# Interface chemistry of an antibody Fv against a UPF0033 domain-containing protein

The target is a bacterial UPF0033 domain-containing protein.

Target sequence: MDSSLDARGLLCPMPVVRARQAMQDLDAGDVLEILATDRGSVTDIPAWCESQEHQLLHWEEQDGVFRYYVRKGS

Starting Fv, with heavy (HC) and light (LC) chains each numbered sequentially: VH: QVQLVQSGAEVKKPGASVKVSCKAFGYTFTSYYIHWVRQAPGQGLEWVGWILPKNGITNYAQKFQGRVTMTRDTSISTAYMELSRLRSDDTAVYYCARYEHEQVRFDIWGQGTMVTVSS VL: DIQMTQSPSSVSASVGDRVTIACRASESIEKYLNWYQQRPGKAPQLLIYAADNLESGVPSRFSGSGSGTDFTLTINSLQPEDFATYYCQQVLAIPVTFGGGTKLEIK

Computed backbone of the complex, before any changes:
Amino acid sequence: MDSSLDARGLLCPMPVVRARQAMQDLDAGDVLEILATDRGSVTDIPAWCESQEHQLLHWEEQDGVFRYYVRKGS
Amino acid sequence: QVQLVQSGAEVKKPGASVKVSCKAFGYTFTSYYIHWVRQAPGQGLEWVGWILPKNGITNYAQKFQGRVTMTRDTSISTAYMELSRLRSDDTAVYYCARYEHEQVRFDIWGQGTMVTVSS
Amino acid sequence: DIQMTQSPSSVSASVGDRVTIACRASESIEKYLNWYQQRPGKAPQLLIYAADNLESGVPSRFSGSGSGTDFTLTINSLQPEDFATYYCQQVLAIPVTFGGGTKLEIK
């Protein structure tokens, strides 16, 4: 099950705050895509995944947009 | 005592560069973003950008992209903002402020550094 | 960009008066709104964060309210040290933006 969160334009830590909220509607193993433009997300998203035992599958940057693919842990 | 102490006033000619320092006291410098905000004489406040001292990552307002560089030296708990190709409308007081991102607030401000750009 | 509009731009008041200052965001910023006091020649000083939380060490005569787009700073029983300029600030979105300020003057 895939979901997408658009957090572009938000000041850190808002991408993580919104991602935490989005995860409440997902089941373990589901993949959340997160879009962000604040460069602080490159630090915040991996740290959040580690702390919540989510799996950061992949991330990429294109034209100032960061895309994170996170699998919800159990 | 938590505080931010900035370097002294600068007078510059158009086309020059200025580098303002912001030294942190009384807290773990690497744990908080430093934001830079300026205020032209008699005017309001304008955001310039931020730096995270932990890893040196920065984010600049579009208006300043290409002219501003923010750096830090963690060994002396000091953040820097350098603005190049100065013009007269860059005349302002430049503030550094600590950003506490759990509660999303600028809780500690430096005293400000007046930068005057005149021919 | 999220524009922050303050009103009034200035207000004249006497010691002991109650003053309210309004701040409106061009789009919802939820409660991500801070208030600052700036005395002449000094740096801004945080008064209120998250719309209605009083910063430590700030006198209880200051209070904030609102959410979404409309916010208010209230100062009860003005003191001589309260004559200053007040700014609101949104911290939801980049760029971080400030209101134009409200100058509180002695009557």
């Amino acid at each position: 099950m895939d979901s997408s969160l658009d957090a572009r334009g938000l000041l850190c830590p808002m991408p993580v705050v919104r991602a935490r909220q989005a995860m409440q509607d997902l089941d373990a193993g589901d993949v959340l895509e997160i879009l962000a433009t604040d460069r602080g997300s490159v630090t915040d998203i991996p740290a959040w995944c580690e702390s919540q035992e989510h799996q950061l599958l992949h991330w990429e940057e294109q034209d100032g947009v960061f895309r994170y693919y996170v699998r919800k842990g159990s | 005592q938590v505080q931010l102490v900035q370097s002294g006033a600068e007078v510059k000619k158009p086309g020059a560069s200025v580098k303002v320092s912001c030294k942190a006291f009384g807290y773990t410098f690497t744990s908080y973003y430093i934001h830079w905000v300026r205020q032209a004489p008699g005017q309001g406040l304008e955001w310039v950008g931020w730096i995270l001292p932990k890893n040196g990552i920065t984010n600049y307002a579009q208006k300043f992209q290409g002219r501003v560089t923010m750096t830090r030296d963690t060994s002396i708990s000091t953040a820097y903002m350098e603005l190049s190709r100065l013009r007269s409308d860059d005349t302002a007081v430049y503030y550094c402020a600590r950003y506490e991102h759990e509660q999303v607030r600028f809780d500690i401000w430096g005293q400000g550094t007046m930068v005057t750009v005149s021919s | 960009d999220i524009q922050m509009t303050q009103s009034p731009s200035s207000v004249s008041a006497s010691v002991g008066d109650r003053v309210t200052i309004a701040c409106r965001a061009s789009e919802s910023i939820e409660k991500y709104l801070n208030w600052y006091q700036q005395r002449p020649g000094k740096a801004p000083q945080l008064l209120i964060y998250a719309a209605d939380n009083l910063e430590s060490g700030v006198p209880s005569r200051f209070s904030g309210s609102g959410s979404g787009t409309d916010f208010t700073l209230t100062i009860n029983s003005l003191q001589p040290e309260d004559f200053a300029t007040y700014y609101c600030q949104q911290v939801l979105a980049i760029p971080v933006t400030f209101g134009g300020g409200t100058k509180l003057e002695i009557k």

Every structure and effect reported here is a computational prediction, not a measurement.

## LC position 92 and the HC loops

The first variant is HC N59G + LC L92K. HC Asn59 hydrogen-bonds to target Asp38, while LC Leu92 lies against target Leu10 and Met14 and shares a backbone hydrogen bond with Leu11. In this variant, the binder's predicted hold is essentially unchanged, so the starting design remains the running best. HC Gly59 makes no lasting contact, but HC Thr58 gains a hydrogen bond to target Arg39. LC Lys92 retains the backbone bond and the packing against target Leu10, which may make its charge tolerable near Arg18.

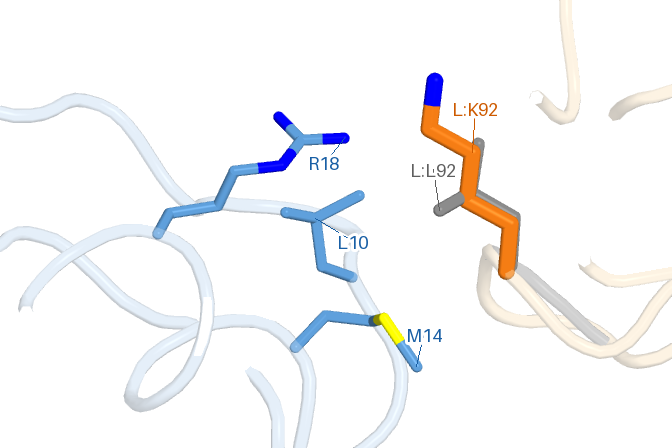
LC L92K, with the old side chain in gray, the new one in orange, and target Leu10, Met14 and Arg18 in blue. Throughout, dashed lines are the polar contacts of just the one model drawn; only those that persist from model to model count as bonds in the text.

HC H101K + HC R105K + LC E30D alters a histidine resting on target Pro13, an arginine without a regular partner, and a glutamate paired with target Arg18. In this binder, the mutations do not appreciably alter predicted binding. LC Asp30 preserves the salt bridge, and HC Lys101 adds one to target Asp44 while staying on Pro13. Loss of the hydrogen bond from HC Asn59 may offset any gain.

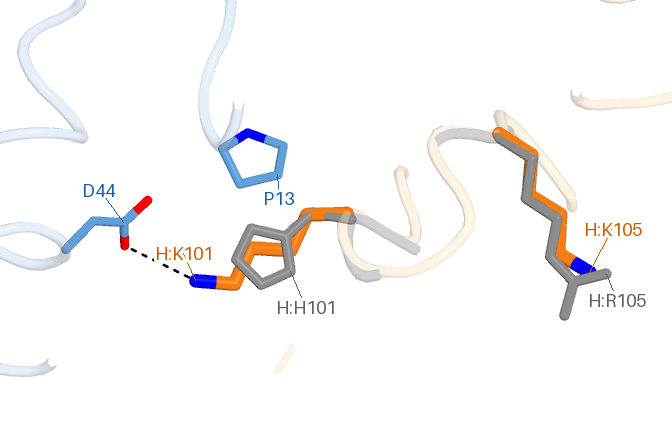
HC H101K + HC R105K, shown with target Pro13 and Asp44.

LC L92V shortens the leucine that spans target Leu10 and Met14. The mutation weakens predicted binding. Valine keeps the backbone bond and the contact with target Met14 but lets go of Leu10, and the HC Asn59 hydrogen bond again disappears. A short, β-branched side chain probably covers too little of this nonpolar patch.

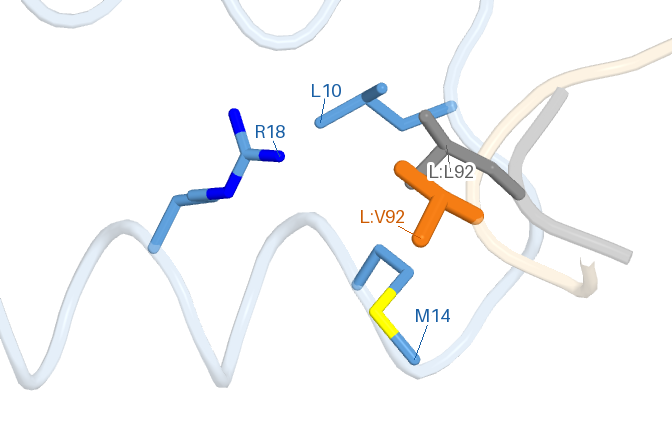
LC L92V beside target Leu10, Met14 and Arg18.

HC N59D + LC L92T replaces the same leucine, along with the asparagine bonded to target Asp38. In this variant, the modelled hold on the target is weaker. LC Thr92, like valine, reaches target Met14 but not Leu10, and HC Asp59 sets a negative charge near target Asp38. Either could account for the decline.

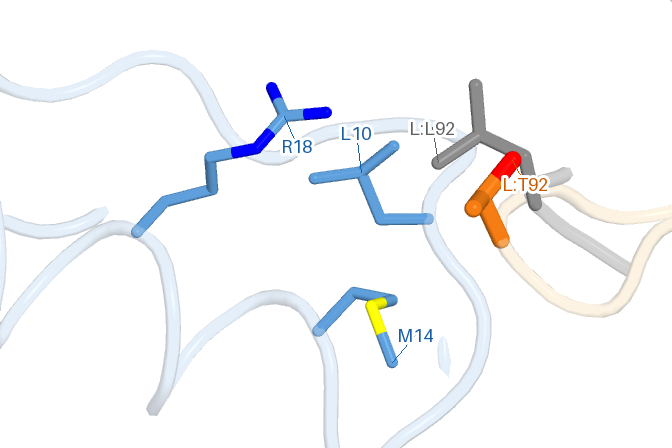
LC L92T beside target Leu10, Met14 and Arg18.

HC N55E + HC N59V + HC H101Y exchanges the asparagines that hydrogen-bond to target Thr43 and Asp38, and the histidine on target Pro13. In this binder, the combination reduces computed binding. HC Tyr101 lies against target Pro13 and Asp44, but HC Glu55 and HC Val59 only graze the target, and HC Thr58 loses its backbone bond to target Arg39. The lost hydrogen bonds plausibly outweigh the added packing.

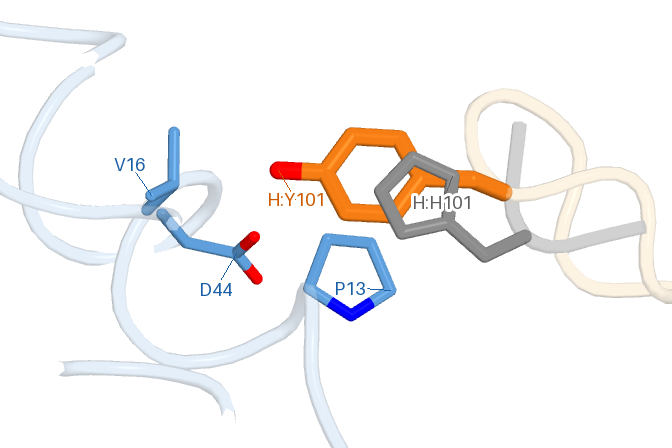
HC H101Y with target Pro13, Val16 and Asp44.

## The target surface from Leu11 to Arg18

LC Y32W + LC L92D changes both the tyrosine that rests on target Met14 and the leucine covering target Leu10 and Met14. The pair improves predicted binding and becomes the running best. LC Trp32 extends across target Met14 and Val17. LC Asp92 keeps the backbone bond and trades nonpolar contacts for a salt bridge to target Arg18, against which LC Glu30 now also packs. A broader ring suits the hydrophobic helix surface and an acid suits the arginine, although their contributions cannot be separated.

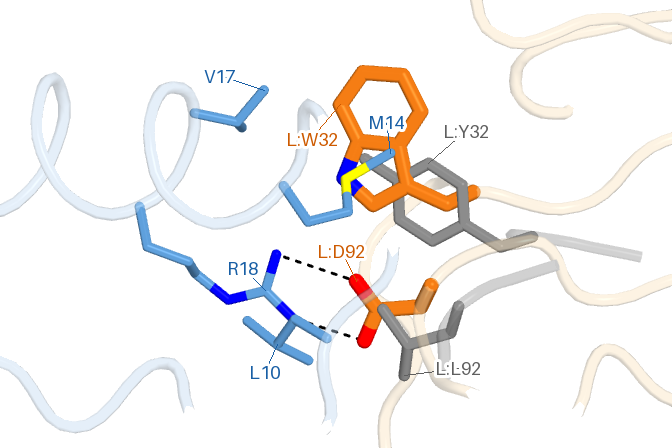
LC Y32W + LC L92D with target Leu10, Met14, Val17 and Arg18.

On this background, HC W50R + LC D92S + LC I94K replaces the new aspartate and two hydrophobic residues. HC Trp50 contacts target Asp38, and LC Ile94 touches target Leu11 and Asp38 while its backbone bonds to Gly9. In this variant, the predicted hold is far weaker. No reliable binding arrangement emerges, so new contacts cannot be assigned. Removing a salt bridge while charging two hydrophobic positions may be more than the interface tolerates.

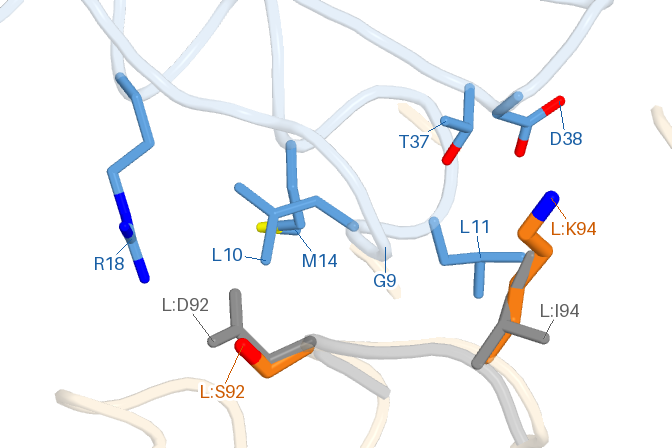
LC D92S + LC I94K with nearby target residues, including Gly9, Leu11, Arg18 and Asp38.

HC H101R + LC W32Y reverses the tryptophan mutation over target Met14 and Val17 and replaces HC His101, which now hydrogen-bonds to target Asp44 as well as touching Pro13. In this binder, the pair sharply reduces predicted binding. HC Arg101 forms a salt bridge with target Asp44, but LC Tyr32 falls short of target Val17, and HC Val104 loses its packing against target Pro13. The ion pair apparently cannot make up for the lost nonpolar contact.

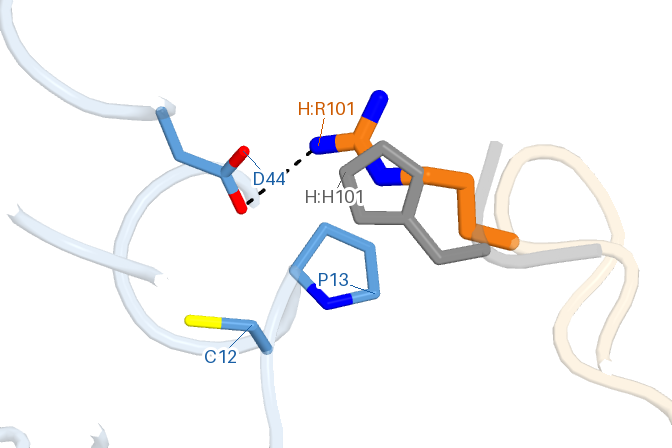
HC H101R with target Cys12, Pro13 and Asp44.

LC V91F enlarges a valine that only brushes target Leu11 and Met14. The mutation greatly weakens modelled binding, and the Fv can no longer be placed with confidence. The site may lack room for a phenyl ring, so sparse contact need not signal an empty pocket.

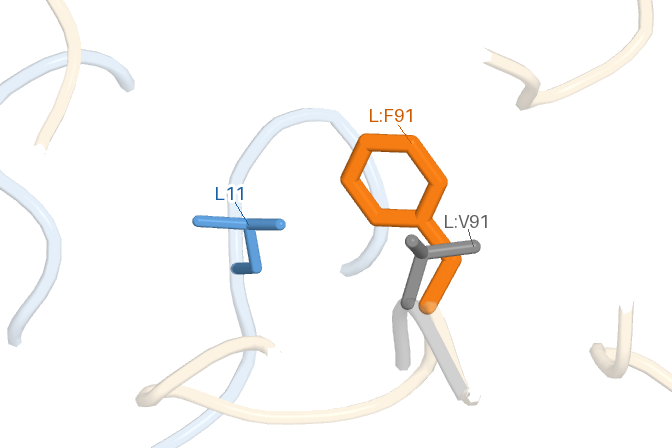
LC V91F beside target Leu11.

## HC loop margins and the Pro13–Val17 patch

HC N59G + HC E102D + HC R105K changes residues that have no persistent target contact in the running best. In this variant, the predicted hold is stronger, and all three mutations are carried forward. The new residues likewise lack steady partners, although HC His101 gains packing against target Cys12. A shift in loop conformation is possible, but direct contacts do not explain the result.

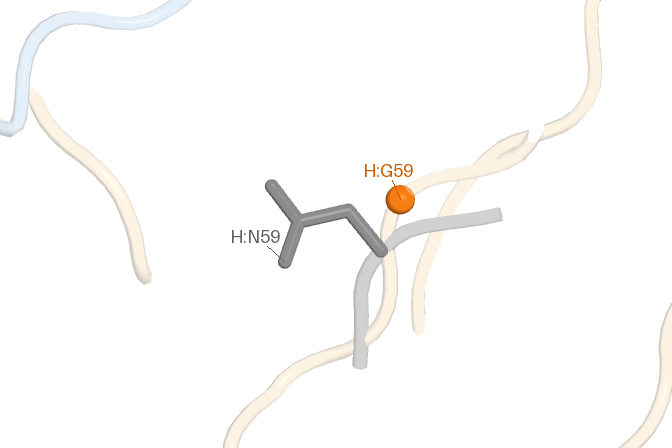
HC N59G, with no target residue near enough to be drawn.

HC H101K + LC W32Y replaces the histidine engaging target Cys12, Pro13 and Asp44, and the tryptophan covering target Met14 and Val17. In this binder, the mutations greatly reduce computed binding. HC Lys101 retains only target Pro13, LC Tyr32 retains only target Met14, and LC Glu30 loses a hydrogen bond to target Gln21. Both variants that restore tyrosine fare much worse, which suggests that the tryptophan matters, though each also removes HC His101.

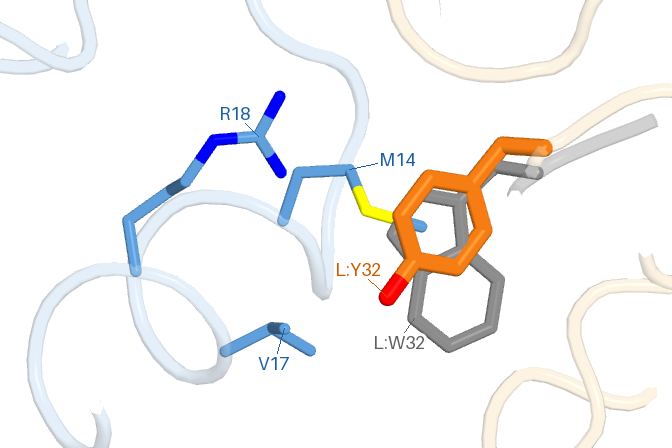
LC W32Y with target Met14, Val17 and Arg18.

## The target surface from Asp38 to Asp44

HC T58M replaces a threonine in marginal contact with target Arg39. The mutation weakens predicted binding. Methionine makes similarly marginal contact, leaving the decline unexplained.

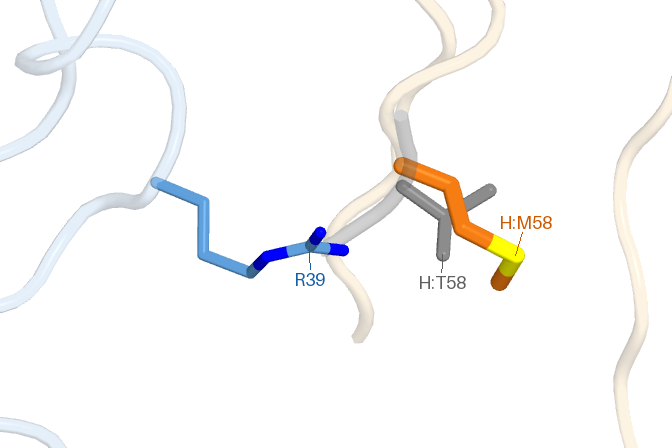
HC T58M beside target Arg39.

HC Y33L exchanges a tyrosine that lightly touches target Cys12, Gly40 and Asp44. In this variant, the binder's hold is predicted to be far weaker, and no dependable model of the complex results. A branched, purely nonpolar side chain may be poorly suited to this partly acidic surface.

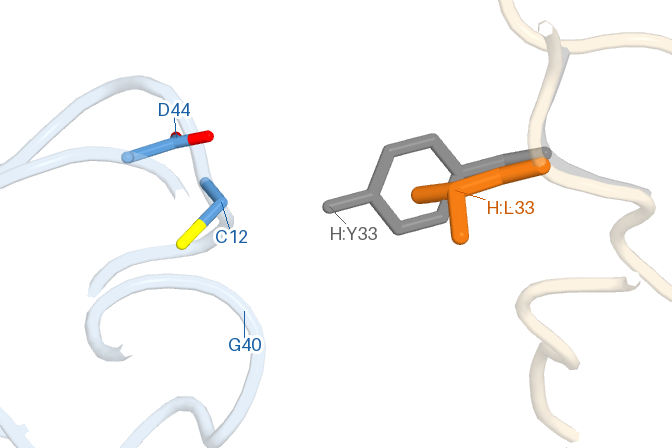
HC Y33L laid onto the earlier design's pose, with target Cys12, Gly40 and Asp44.

HC I57L + HC T58D + LC D92R involves two target arginines. HC Ile57 rests against target Arg39, which HC Thr58 skims, and LC Asp92 pairs with target Arg18. In this binder, the mutations leave predicted binding about the same and are not retained. HC Leu57 makes only light contacts, but HC Asp58 gains a salt bridge and a backbone hydrogen bond to target Arg39, and HC Trp50, Asn55 and His101 add contacts. LC Arg92 reaches target Leu10 but brings like charge near Arg18, and LC Glu30 disengages from target Arg18 and Gln21. Gains on the HC side seem to balance losses on the LC side.

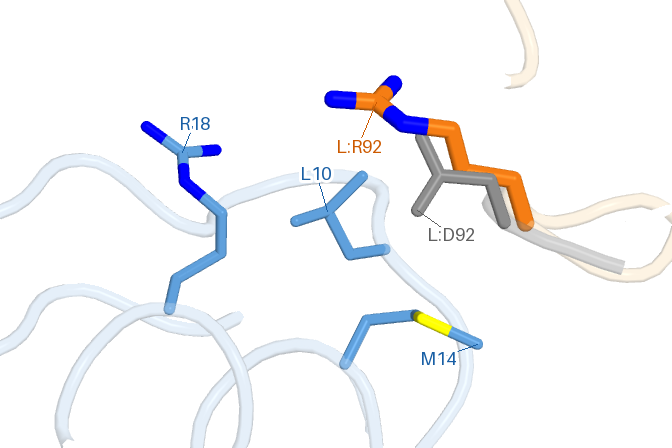
LC D92R with target Leu10, Met14 and Arg18.

HC Y33R again replaces the tyrosine bordering target Cys12, Gly40 and Asp44. The mutation greatly improves predicted binding and joins the running best. HC Arg33 forms a salt bridge with target Asp38. Because it is the only change, the gain belongs to this mutation, probably because a long, positive side chain turns glancing contact into a defined charge pair.

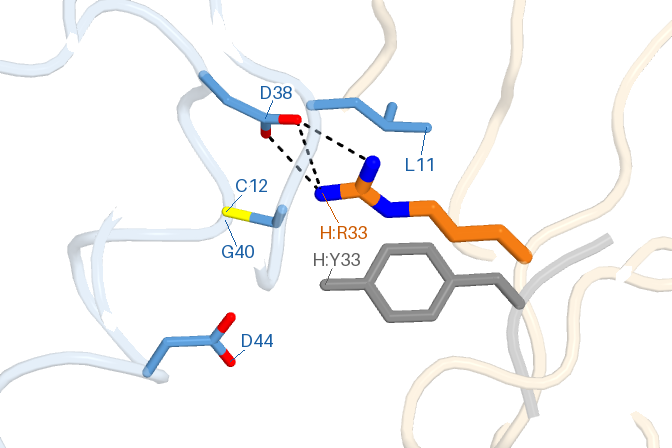
HC Y33R with target Leu11, Cys12, Asp38, Gly40 and Asp44.

## The interface as a whole

The best design overall carries HC Y33R + HC N59G + HC E102D + HC R105K + LC Y32W + LC L92D. Its interface is modelled with confidence, and its predicted binding is far better than that of the starting Fv.

Final sequence: VH: QVQLVQSGAEVKKPGASVKVSCKAFGYTFTSYRIHWVRQAPGQGLEWVGWILPKNGITGYAQKFQGRVTMTRDTSISTAYMELSRLRSDDTAVYYCARYEHDQVKFDIWGQGTMVTVSS VL: DIQMTQSPSSVSASVGDRVTIACRASESIEKWLNWYQQRPGKAPQLLIYAADNLESGVPSRFSGSGSGTDFTLTINSLQPEDFATYYCQQVDAIPVTFGGGTKLEIK

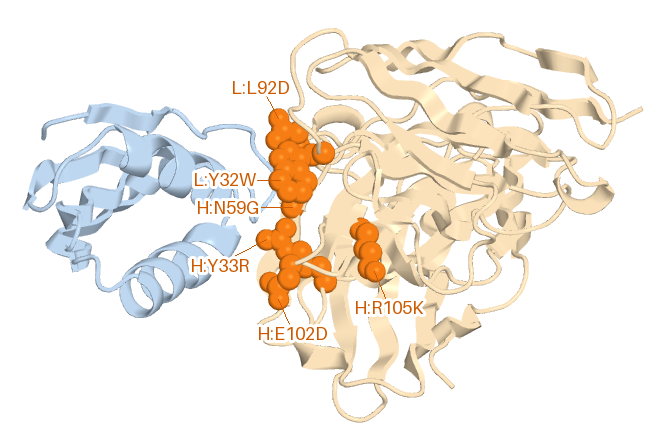
The final complex, with the target in pale blue, the binder in pale orange, and side chains that differ from the start as orange spheres.

The predictions favor a binder that covers the target's nonpolar stretch from Leu11 to Val17. HC Tyr99 and LC Ile94 meet target Leu11, HC Val104 meets target Pro13 and Met14, and a large aromatic ring at LC 32 spans target Met14 and Val17. The backbones of LC 92 and LC 94 bond to target Leu11 and Gly9. Histidine at HC 101 links target Cys12, Pro13 and Asp44, and no variant replacing it does better.

Around this center, the predictions favor complementary charge. The clearest case is arginine at HC 33 opposite target Asp38, while acids at LC 30 and LC 92 face target Arg18. They disfavor leucine at HC 33, methionine at HC 58, phenylalanine at LC 91, and short side chains at LC 92 that engage neither target Leu10 nor Arg18. Less certainly, because these mutations come only in combination, they also argue against restoring tyrosine at LC 32, placing an acid at HC 59, or putting positive charges at HC 50 and LC 94.